Biochemist: What sequences are we starting from?

Structural biologist: The target is a bacterial peptidyl-prolyl cis-trans isomerase: MKIFKVLSILSIGLLAVSTQAKNVVLHTNYGEIKIALEQEKAPISSQNFLQYSESGFYNGTIFHRVIDGFMVQAGGFEVDMKQKKANAPIHNEANNGLKNLRGTVAMARTSDPHSATSQFFINTVDNDFLNFSAETARGWGYAVFGNVIEGMDVVDKISQVDTGRSGFHRDVPKQEIIIQSVTVE

The starting design is a 70-residue minibinder: MKLSKKEKREAFRKQFEYILRKGKQLLESGKYKKLIKLIQKLYKFATSEEEAEEVMELFQEIFGFDPGSQ

Folding the sequences together gives this model.
């Protein structure tokens, strides 16, 4: 009778094996940023980000929009603000329950809620006004698909650089912040 | 529980009007951190989906909707 209880406790212990989520490491000239992907809650956005990462699309792209106290944005422009041609847009997953908290990674997009392609941003503070509120043009918000687990100090350093205009673009870092390569772990 | 729903609605409208009046000026003077904090505070007064959508619209009017993909 008591041996049976011991076997039940051991079975519970075996169920504690955690599922593996993929991590993506951005190797920048400012340091490394490691992102844990939310593959179960944001499968479309996570697979999209993995595809760009694994294909080398992000190599040579920059953090092209940096607003201290808000977020840092990357993944669409090379040096000299040359825009890369991205793949087709994806469906907005912002209704997945994930919030735009400090350290979370979300898809950038146009005014169309379902227009995200390659560009992403990292929240440097809690930005709850970016969260999903309704399935309307103004209510969709921005889809969180991961969070920084190492290198938030690198993100904060990026957020504090001097910025200015480059053509029609505002908030462009005056010194280039380059994603040199991306690894998937 | 410091503010009633009526008080929140009144605070929302007052803060919204302030940001409309000053927002582009603050942006142009480089006071981004102050401006984002004002928008975040405005959102805390929102009591409806409509007001939450108004905050998003205001943010996009001031900062531009799309530094993202073009």
């Amino acid at each position: 009778m008591k041996i049976f209880k011991v076997l039940s406790i051991l079975s519970i212990g075996l169920l504690a094996v955690s599922t593996q989520a993929k991590n993506v490491v951005l190797h920048t000239n400012y340091g490394e940023i490691k992102i844990a992907l939310e593959q179960e809650k944001a499968p479309i956005s996570s697979q999209n980000f993995l595809q760009y990462s694994e294909s080398g699309f992000y190599n040579g792209t920059i953090f092209h929009r940096v607003i201290d106290g808000f977020m840092v944005q990357a993944g669409g422009f090379e040096v000299d603000m040359k825009q890369k041609k991205a793949n087709a847009p994806i469906h907005n997953e912002a209704n997945n329950g994930l919030k735009n908290l400090r350290g979370t990674v979300a898809m950038a997009r146009t005014s169309d809620p379902h227009s995200a392609t390659s560009q992403f941003f990292i929240n440097t503070v809690d930005n709850d006004f970016l969260n999903f509120s309704a399935e309307t043009a103004r209510g969709w918000g921005y889809a969180v698909f991961g969070n920084v687990i190492e290198g938030m100090d690198v993100v904060d350093k990026i957020s504090q650089v001097d910025t200015g205009r480059s053509g029609f673009h505002r908030d462009v870092p005056k010194q280039e912040i380059i994603i040199q390569s991306v690894t998937v772990e | 529980m410091k503010l009633s729903k009526k008080e929140k609605r009144e605070a929302f409208r007052k803060q919204f009007e302030y940001i409309l009046r000053k927002g582009k000026q603050l942006l142009e003077s480089g006071k981004y951190k102050k401006l984002i904090k004002l928008i975040q505070k405005l959102y805390k007064f929102a009591t409806s989906e409509e007001e939450a959508e108004e905050v998003m619209e205001l943010f996009q009017e001031i900062f531009g909707f799309d530094p993202g993909s073009q």

Biochemist: What does the site look like?

Structural biologist: The binder's second and third helices cover a hydrophobic patch formed by the target's Phe70, Phe129 and Leu130. Beside it lie the target's Tyr142 and a loop bearing Thr136 and Arg138, while the binder's tail runs toward the target's Thr110 and Gln73. Every structure and outcome here is a computed prediction, not a laboratory measurement. Each edit is made on the best design so far, the incumbent, and compared with it.

Biochemist: Would E53L strengthen the binder's grip on the target?

Structural biologist: No, the predicted grip weakens. Glu53, on the binder's third helix, hydrogen-bonds to the target's Thr136 and lies against its Arg138. Leucine keeps the arginine contact but cannot form the hydrogen bond, which probably accounts for the decline. A new salt bridge from the binder's Glu50 to Arg138 does not make up for it.

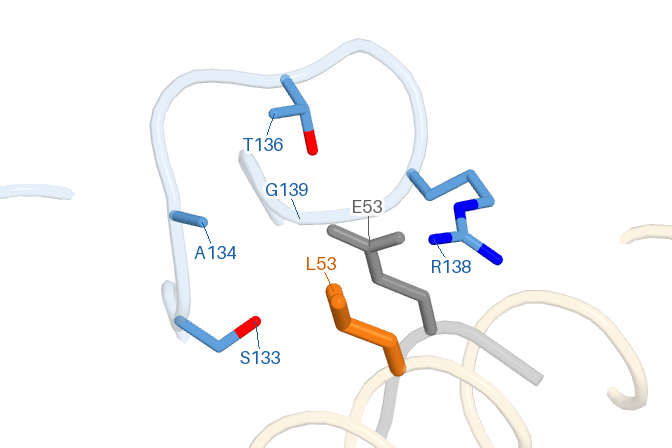
E53L near the target's Thr136 and Arg138, with the old side chain gray, the new one orange and target residues blue. These views use one predicted model apiece and draw its polar contacts as dashes; only those that persist from model to model count as bonds in the text.

Biochemist: Is the E53D variant worse at binding than the incumbent?

Structural biologist: Yes, it is predicted to be far worse. No reliable bound arrangement emerges, so I cannot describe new contacts. Aspartate keeps the charge but is one methylene shorter, suggesting that reaching the target's Thr136 and Arg138 takes glutamate's length.

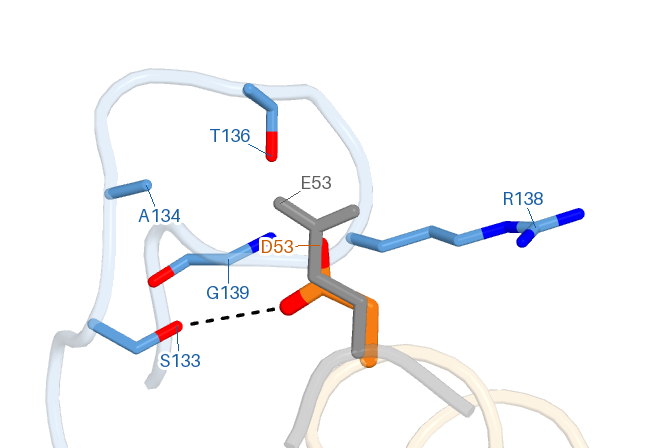
E53D beside the target's Thr136, Arg138 and Gly139.

Biochemist: Which way does binding move with D66P?

Structural biologist: Downward, in the prediction. Asp66, in the binder's tail, has no consistent partner, whereas proline rests against the target's Tyr142. The backbone hydrogen bond to the target's Gln73 also passes from the binder's Pro67 to Gly68. Proline may restrict the tail awkwardly, but the contacts give no clear cause.

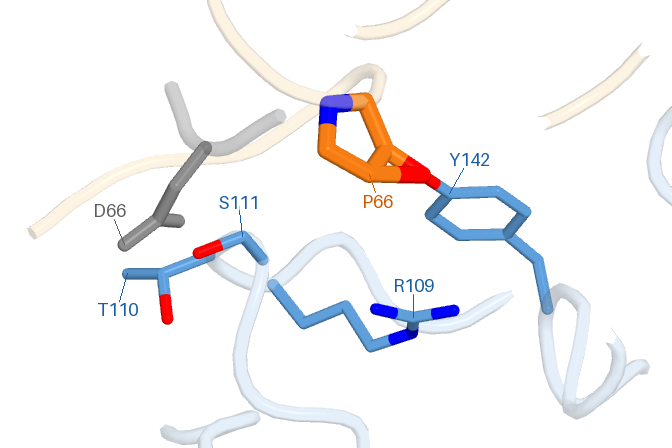
D66P near the target's Arg109 and Tyr142, with the old binder laid onto the new pose.

Biochemist: Should I expect M56I to boost binding?

Structural biologist: No, expect a steep decline. Met56, on the binder's third helix, fits among the target's Leu130, Arg138 and Tyr142. With isoleucine, the complex cannot be modelled with confidence. Both are hydrophobic, so I infer that shape matters: methionine is long and flexible, while isoleucine branches close to the backbone.

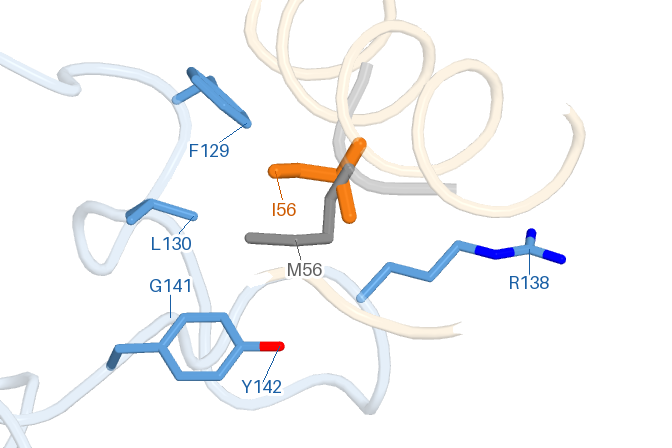
M56I among the target's Leu130, Arg138 and Tyr142.

Biochemist: Does I39K make the association less stable?

Structural biologist: Yes, the predicted association is much less stable. Ile39, on the binder's second helix, presses against the target's Phe129, and the lysine variant finds no dependable docking position. Burying a charge in that hydrophobic patch is probably too costly.

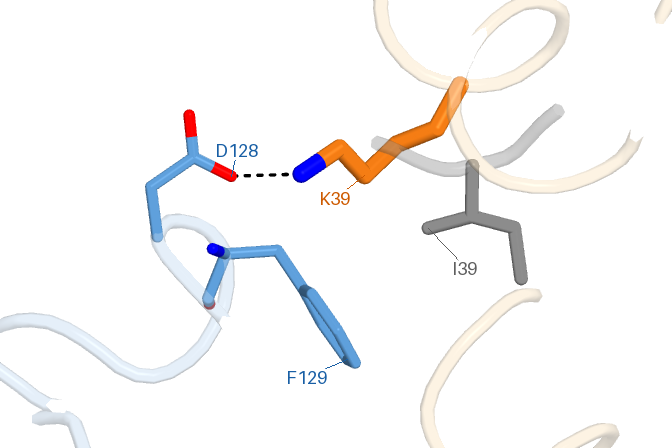
I39K beside the target's Asp128 and Phe129.

Biochemist: Would Q60N tighten the binder's hold?

Structural biologist: No, the modelled hold loosens. Gln60, on the binder's third helix, only grazes the target's Arg138 and Tyr142. The shorter asparagine just brushes Tyr142, and the binder's Phe65 gains contact with the target's Arg65. Lost reach may matter, though such faint contacts explain little.

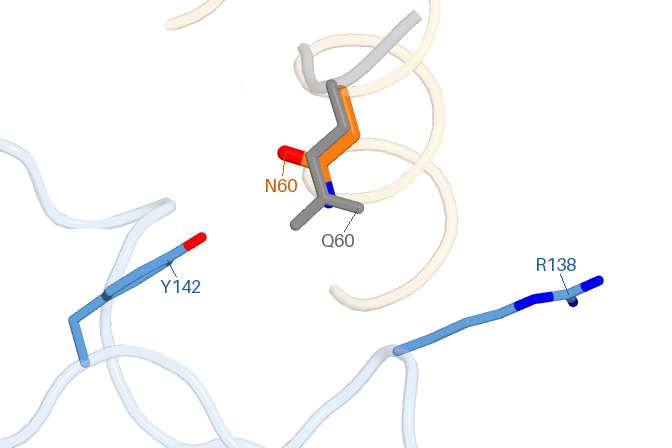
Q60N near the target's Arg138 and Tyr142.

Biochemist: Does the F59Y variant bind worse than the incumbent?

Structural biologist: Yes, it is predicted to bind worse. Phe59, on the binder's third helix, sits against the target's Phe70 and Phe129. Tyrosine keeps both and also touches the target's Leu130, while the binder's Pro67 loses its bond to the target's Gln73. The added hydroxyl finds no hydrogen-bond partner on the target, so it may be a liability in these oily surroundings.

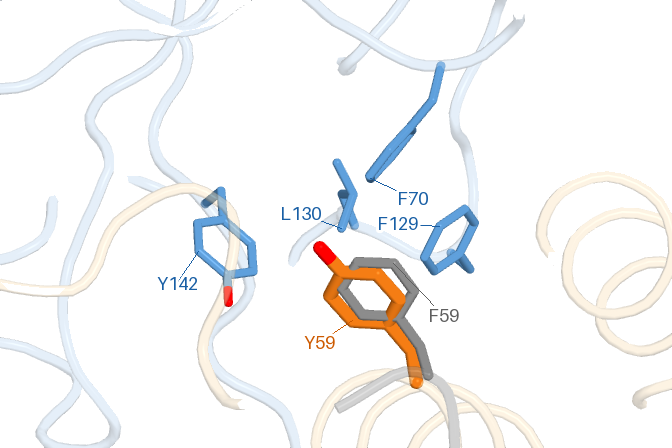
F59Y among the target's Phe70, Phe129, Leu130 and Tyr142.

Biochemist: In which direction does D66S shift binding?

Structural biologist: Predicted binding deteriorates. Unlike the unattached aspartate, serine hydrogen-bonds to the target's Arg65, but the link from the binder's Pro67 to the target's Gln73 disappears again. Serine and proline both remove a negative charge near target arginines, which could be their shared drawback.

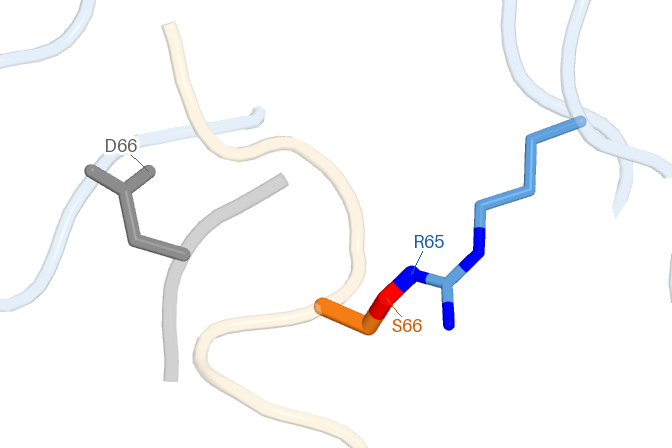
D66S near the target's Arg65, with the old binder laid onto the new pose.

Biochemist: Should I expect a boost from E49L?

Structural biologist: Yes, a boost is predicted, and this variant becomes the incumbent. Glu49, early in the binder's third helix, merely skims the target's Ser133 and Ala134. Leucine settles against Ser133, plausibly replacing a charge that contributes little with useful close contact. The bond from the binder's Pro67 to the target's Gln73 goes here too, so losing it is unlikely by itself to explain the earlier declines.

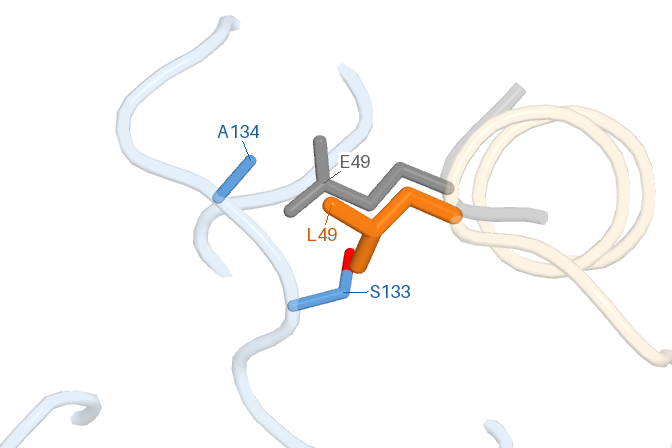
E49L beside the target's Ser133 and Ala134.

Biochemist: With Leu49 in place, does E53Y destabilize the complex?

Structural biologist: Yes, severely, according to the prediction. Tyrosine lies against the target's Arg138 and Gly139 but gives up the hydrogen bond to Thr136. The binder's Met56 and Glu57 lose contact with Arg138, and its Leu49 leaves the target's Ser133. Gains elsewhere, including a salt bridge from the binder's Glu50 to Arg138, do not compensate. The ring seems to unsettle this whole edge, and none of these replacements reproduces glutamate's fit.

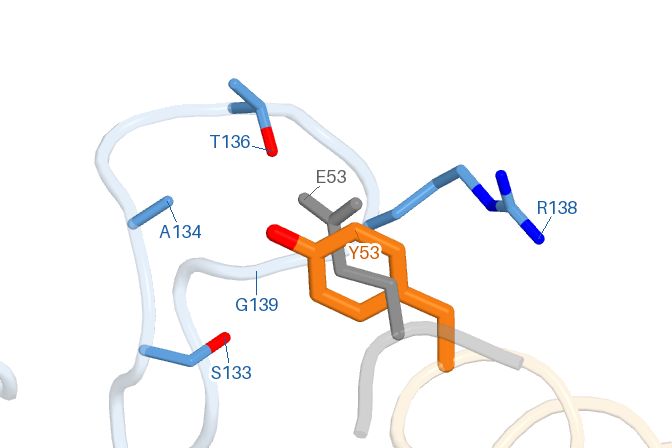
E53Y near the target's Thr136, Arg138 and Gly139.

Biochemist: Would I36L strengthen the grip?

Structural biologist: No, the computed grip is weaker. Ile36, on the binder's second helix, touches the target's Phe70, and so does leucine, but the binder's Phe63 loses contact with the target's Ile67. Moving the side-chain branch may subtly disturb the fit, though the contacts leave the cause uncertain.

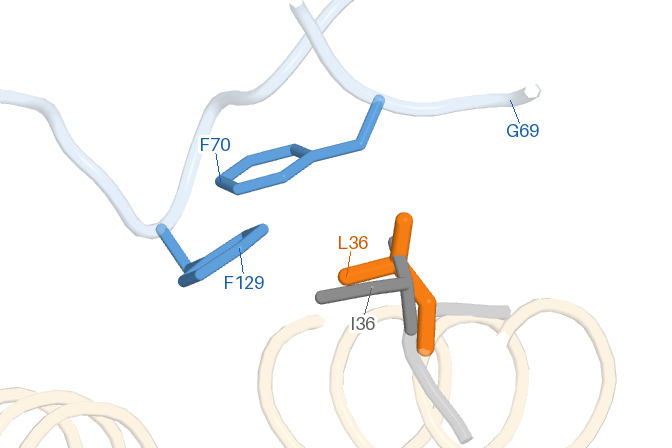
I36L near the target's Gly69, Phe70 and Phe129.

Biochemist: Is F59V a poorer binder than the incumbent?

Structural biologist: Yes, far poorer in the prediction. In this incumbent, the binder's Phe59 spans the target's Phe70, Phe129 and Leu130, while valine reaches only Phe129. The binder's Gln60 also loses the hydrogen bond it now makes to the target's Tyr142. Taken with the tyrosine variant, this suggests the pocket needs a large, wholly nonpolar side chain.

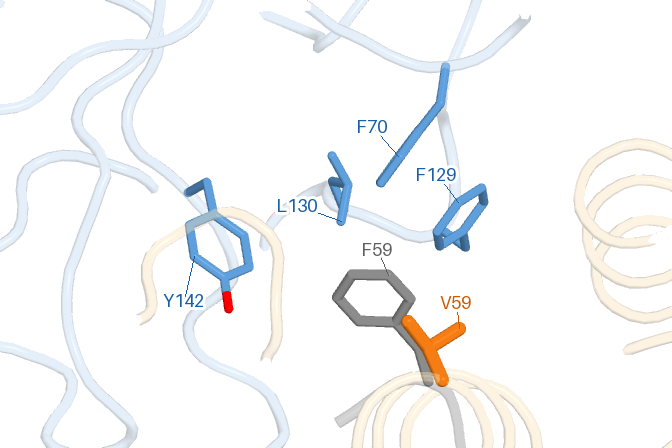
F59V among the target's Phe70, Phe129, Leu130 and Tyr142.

Biochemist: Which way does Y32K take binding?

Structural biologist: Neither way: predicted binding is about the same, so the incumbent stays. Tyr32, on the binder's second helix, rests against the target's Asp171. Lysine keeps that contact and adds a salt bridge. Charge pairs at an interface's rim often gain little, because water competes for both partners, and that may apply here.

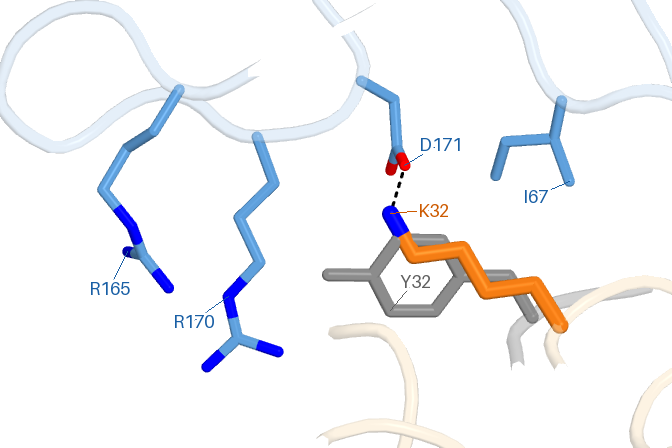
Y32K near the target's Ile67, Arg170 and Asp171.

Biochemist: Should I expect F65L to improve binding?

Structural biologist: No, expect essentially no change, and the edit is not kept. The binder's Phe65, in the tail, lies against the target's Thr110 and Ser111, and its backbone hydrogen-bonds to Tyr142. Leucine only grazes the target's Arg65, which gains a backbone hydrogen bond from the binder's Asp66. The binder's Phe59 also loses the target's Leu130, and its Gln60 loses the bond to Tyr142. The tail may have alternative arrangements that offset such losses.

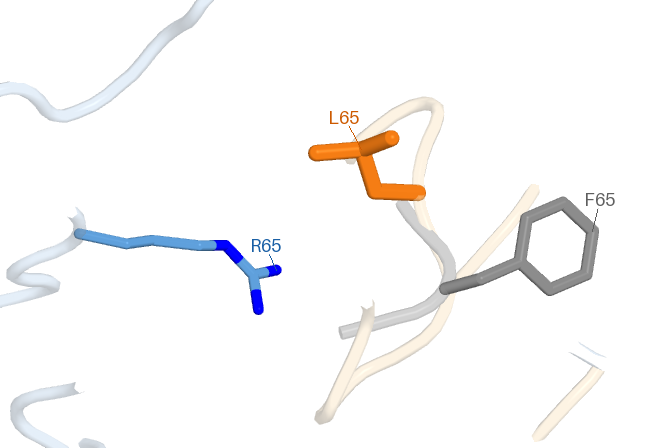
F65L near the target's Arg65, with the old binder laid onto the new pose.

Biochemist: Does Q60R make the association less stable?

Structural biologist: Yes, the modelled association becomes far less stable. The binder's Gln60 hydrogen-bonds to the target's Tyr142, whereas arginine loses that bond and brings a positive charge close to the target's Arg109. The binder's Met56 also slips off the target's Arg138, and new hydrogen bonds from the second helix do not compensate. Repulsion is a likely contributor. With asparagine also faring worse, the position appears to suit a neutral amide of glutamine's length.

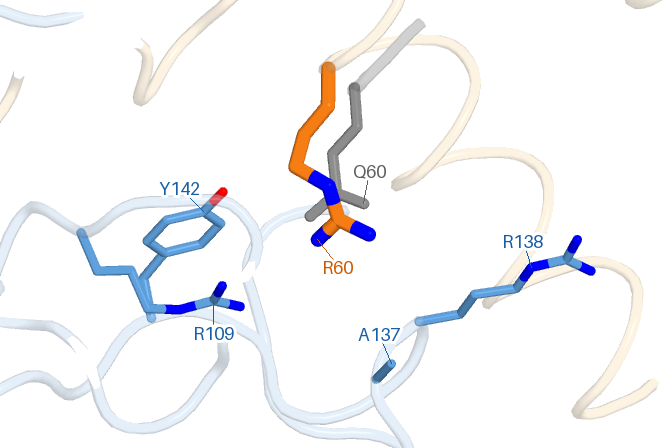
Q60R near the target's Arg109, Arg138 and Tyr142.

Biochemist: Would Y32S strengthen the binder's hold?

Structural biologist: Yes, the predicted hold strengthens, and this variant becomes the incumbent, keeping Leu49. Where tyrosine leans on the target's Asp171, serine hydrogen-bonds to it and touches the target's Ile67. The binder's Phe63 gives up its own Ile67 contact, so that loss, also seen with I36L, need not be harmful. Since lysine engages Asp171 without benefit, serine's small size may be what helps, allowing a closer approach.

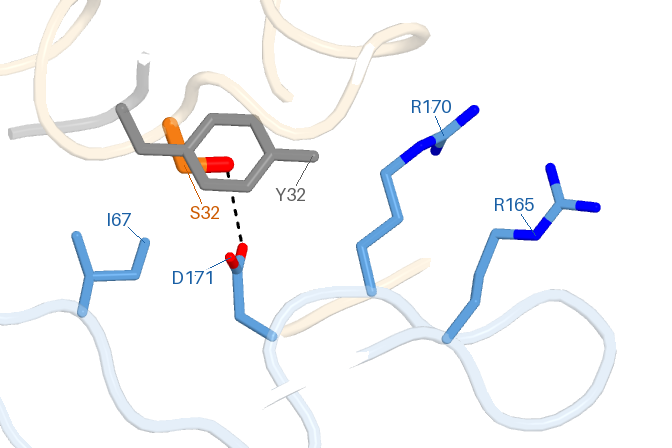
Y32S near the target's Ile67, Arg170 and Asp171.

Biochemist: Is the D66E variant worse at binding than this incumbent?

Structural biologist: No, they are predicted to be comparable, so aspartate stays. The binder's Asp66 now hydrogen-bonds to the backbone of the target's Arg109 and Thr110, and lies against Arg109 and Tyr142. Glutamate makes only glancing contacts, including with the target's Arg65, Gln73 and Arg109. The contacts do not explain the tie. Retaining the negative charge may suffice, although proline and serine are judged against an earlier incumbent.

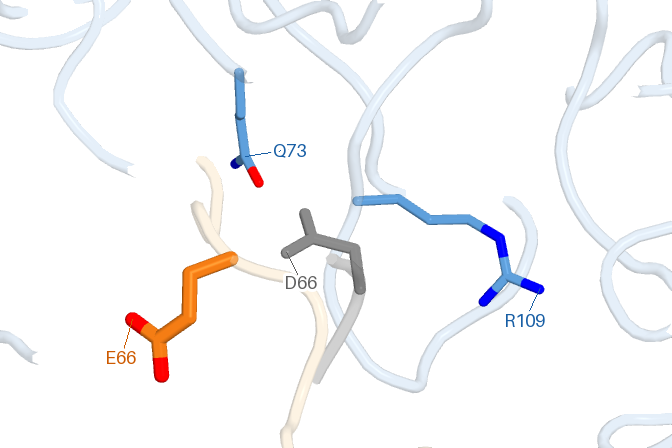
D66E near the target's Gln73 and Arg109, with the old binder laid onto the new pose.

Biochemist: Which design is best overall?

Structural biologist: The one carrying E49L and Y32S. It is predicted to bind far better than the start, with a confidently modelled interface. Its sequence is: MKLSKKEKREAFRKQFEYILRKGKQLLESGKSKKLIKLIQKLYKFATSLEEAEEVMELFQEIFGFDPGSQ

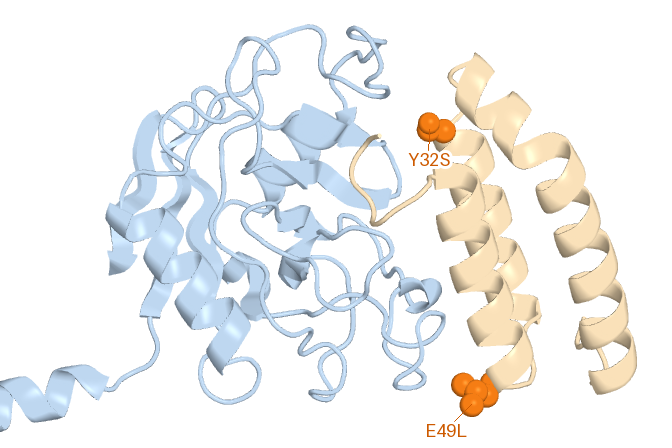
The whole final complex, with the target pale blue, the binder pale orange and the side chains changed by E49L and Y32S as orange spheres.

Biochemist: What does this target want from a binder?

Structural biologist: The predictions favor a closely fitted hydrophobic center: the binder's Ile36 against the target's Phe70, Ile39 against Phe129, Phe59 spanning both, and a flexible Met56 among Leu130, Arg138 and Tyr142. Around it, they favor the binder's Glu53 reaching the target's Thr136 and Arg138, and a neutral Gln60 bonding to Tyr142. At the edges, they prefer leucine at binder position 49, against the target's Ser133, and a small, polar serine at 32, beside the target's Asp171. The tail tolerates phenylalanine or leucine at 65 and seems to prefer an acid at 66.

They argue against adding a charge or hydroxyl to the center, shrinking Phe59, altering the branching at 36 or 56, replacing Glu53, and shortening Gln60 or making it positive near the target's Arg109. Even conservative swaps can cost predicted binding here, so reach and shape appear to matter as much as chemical class.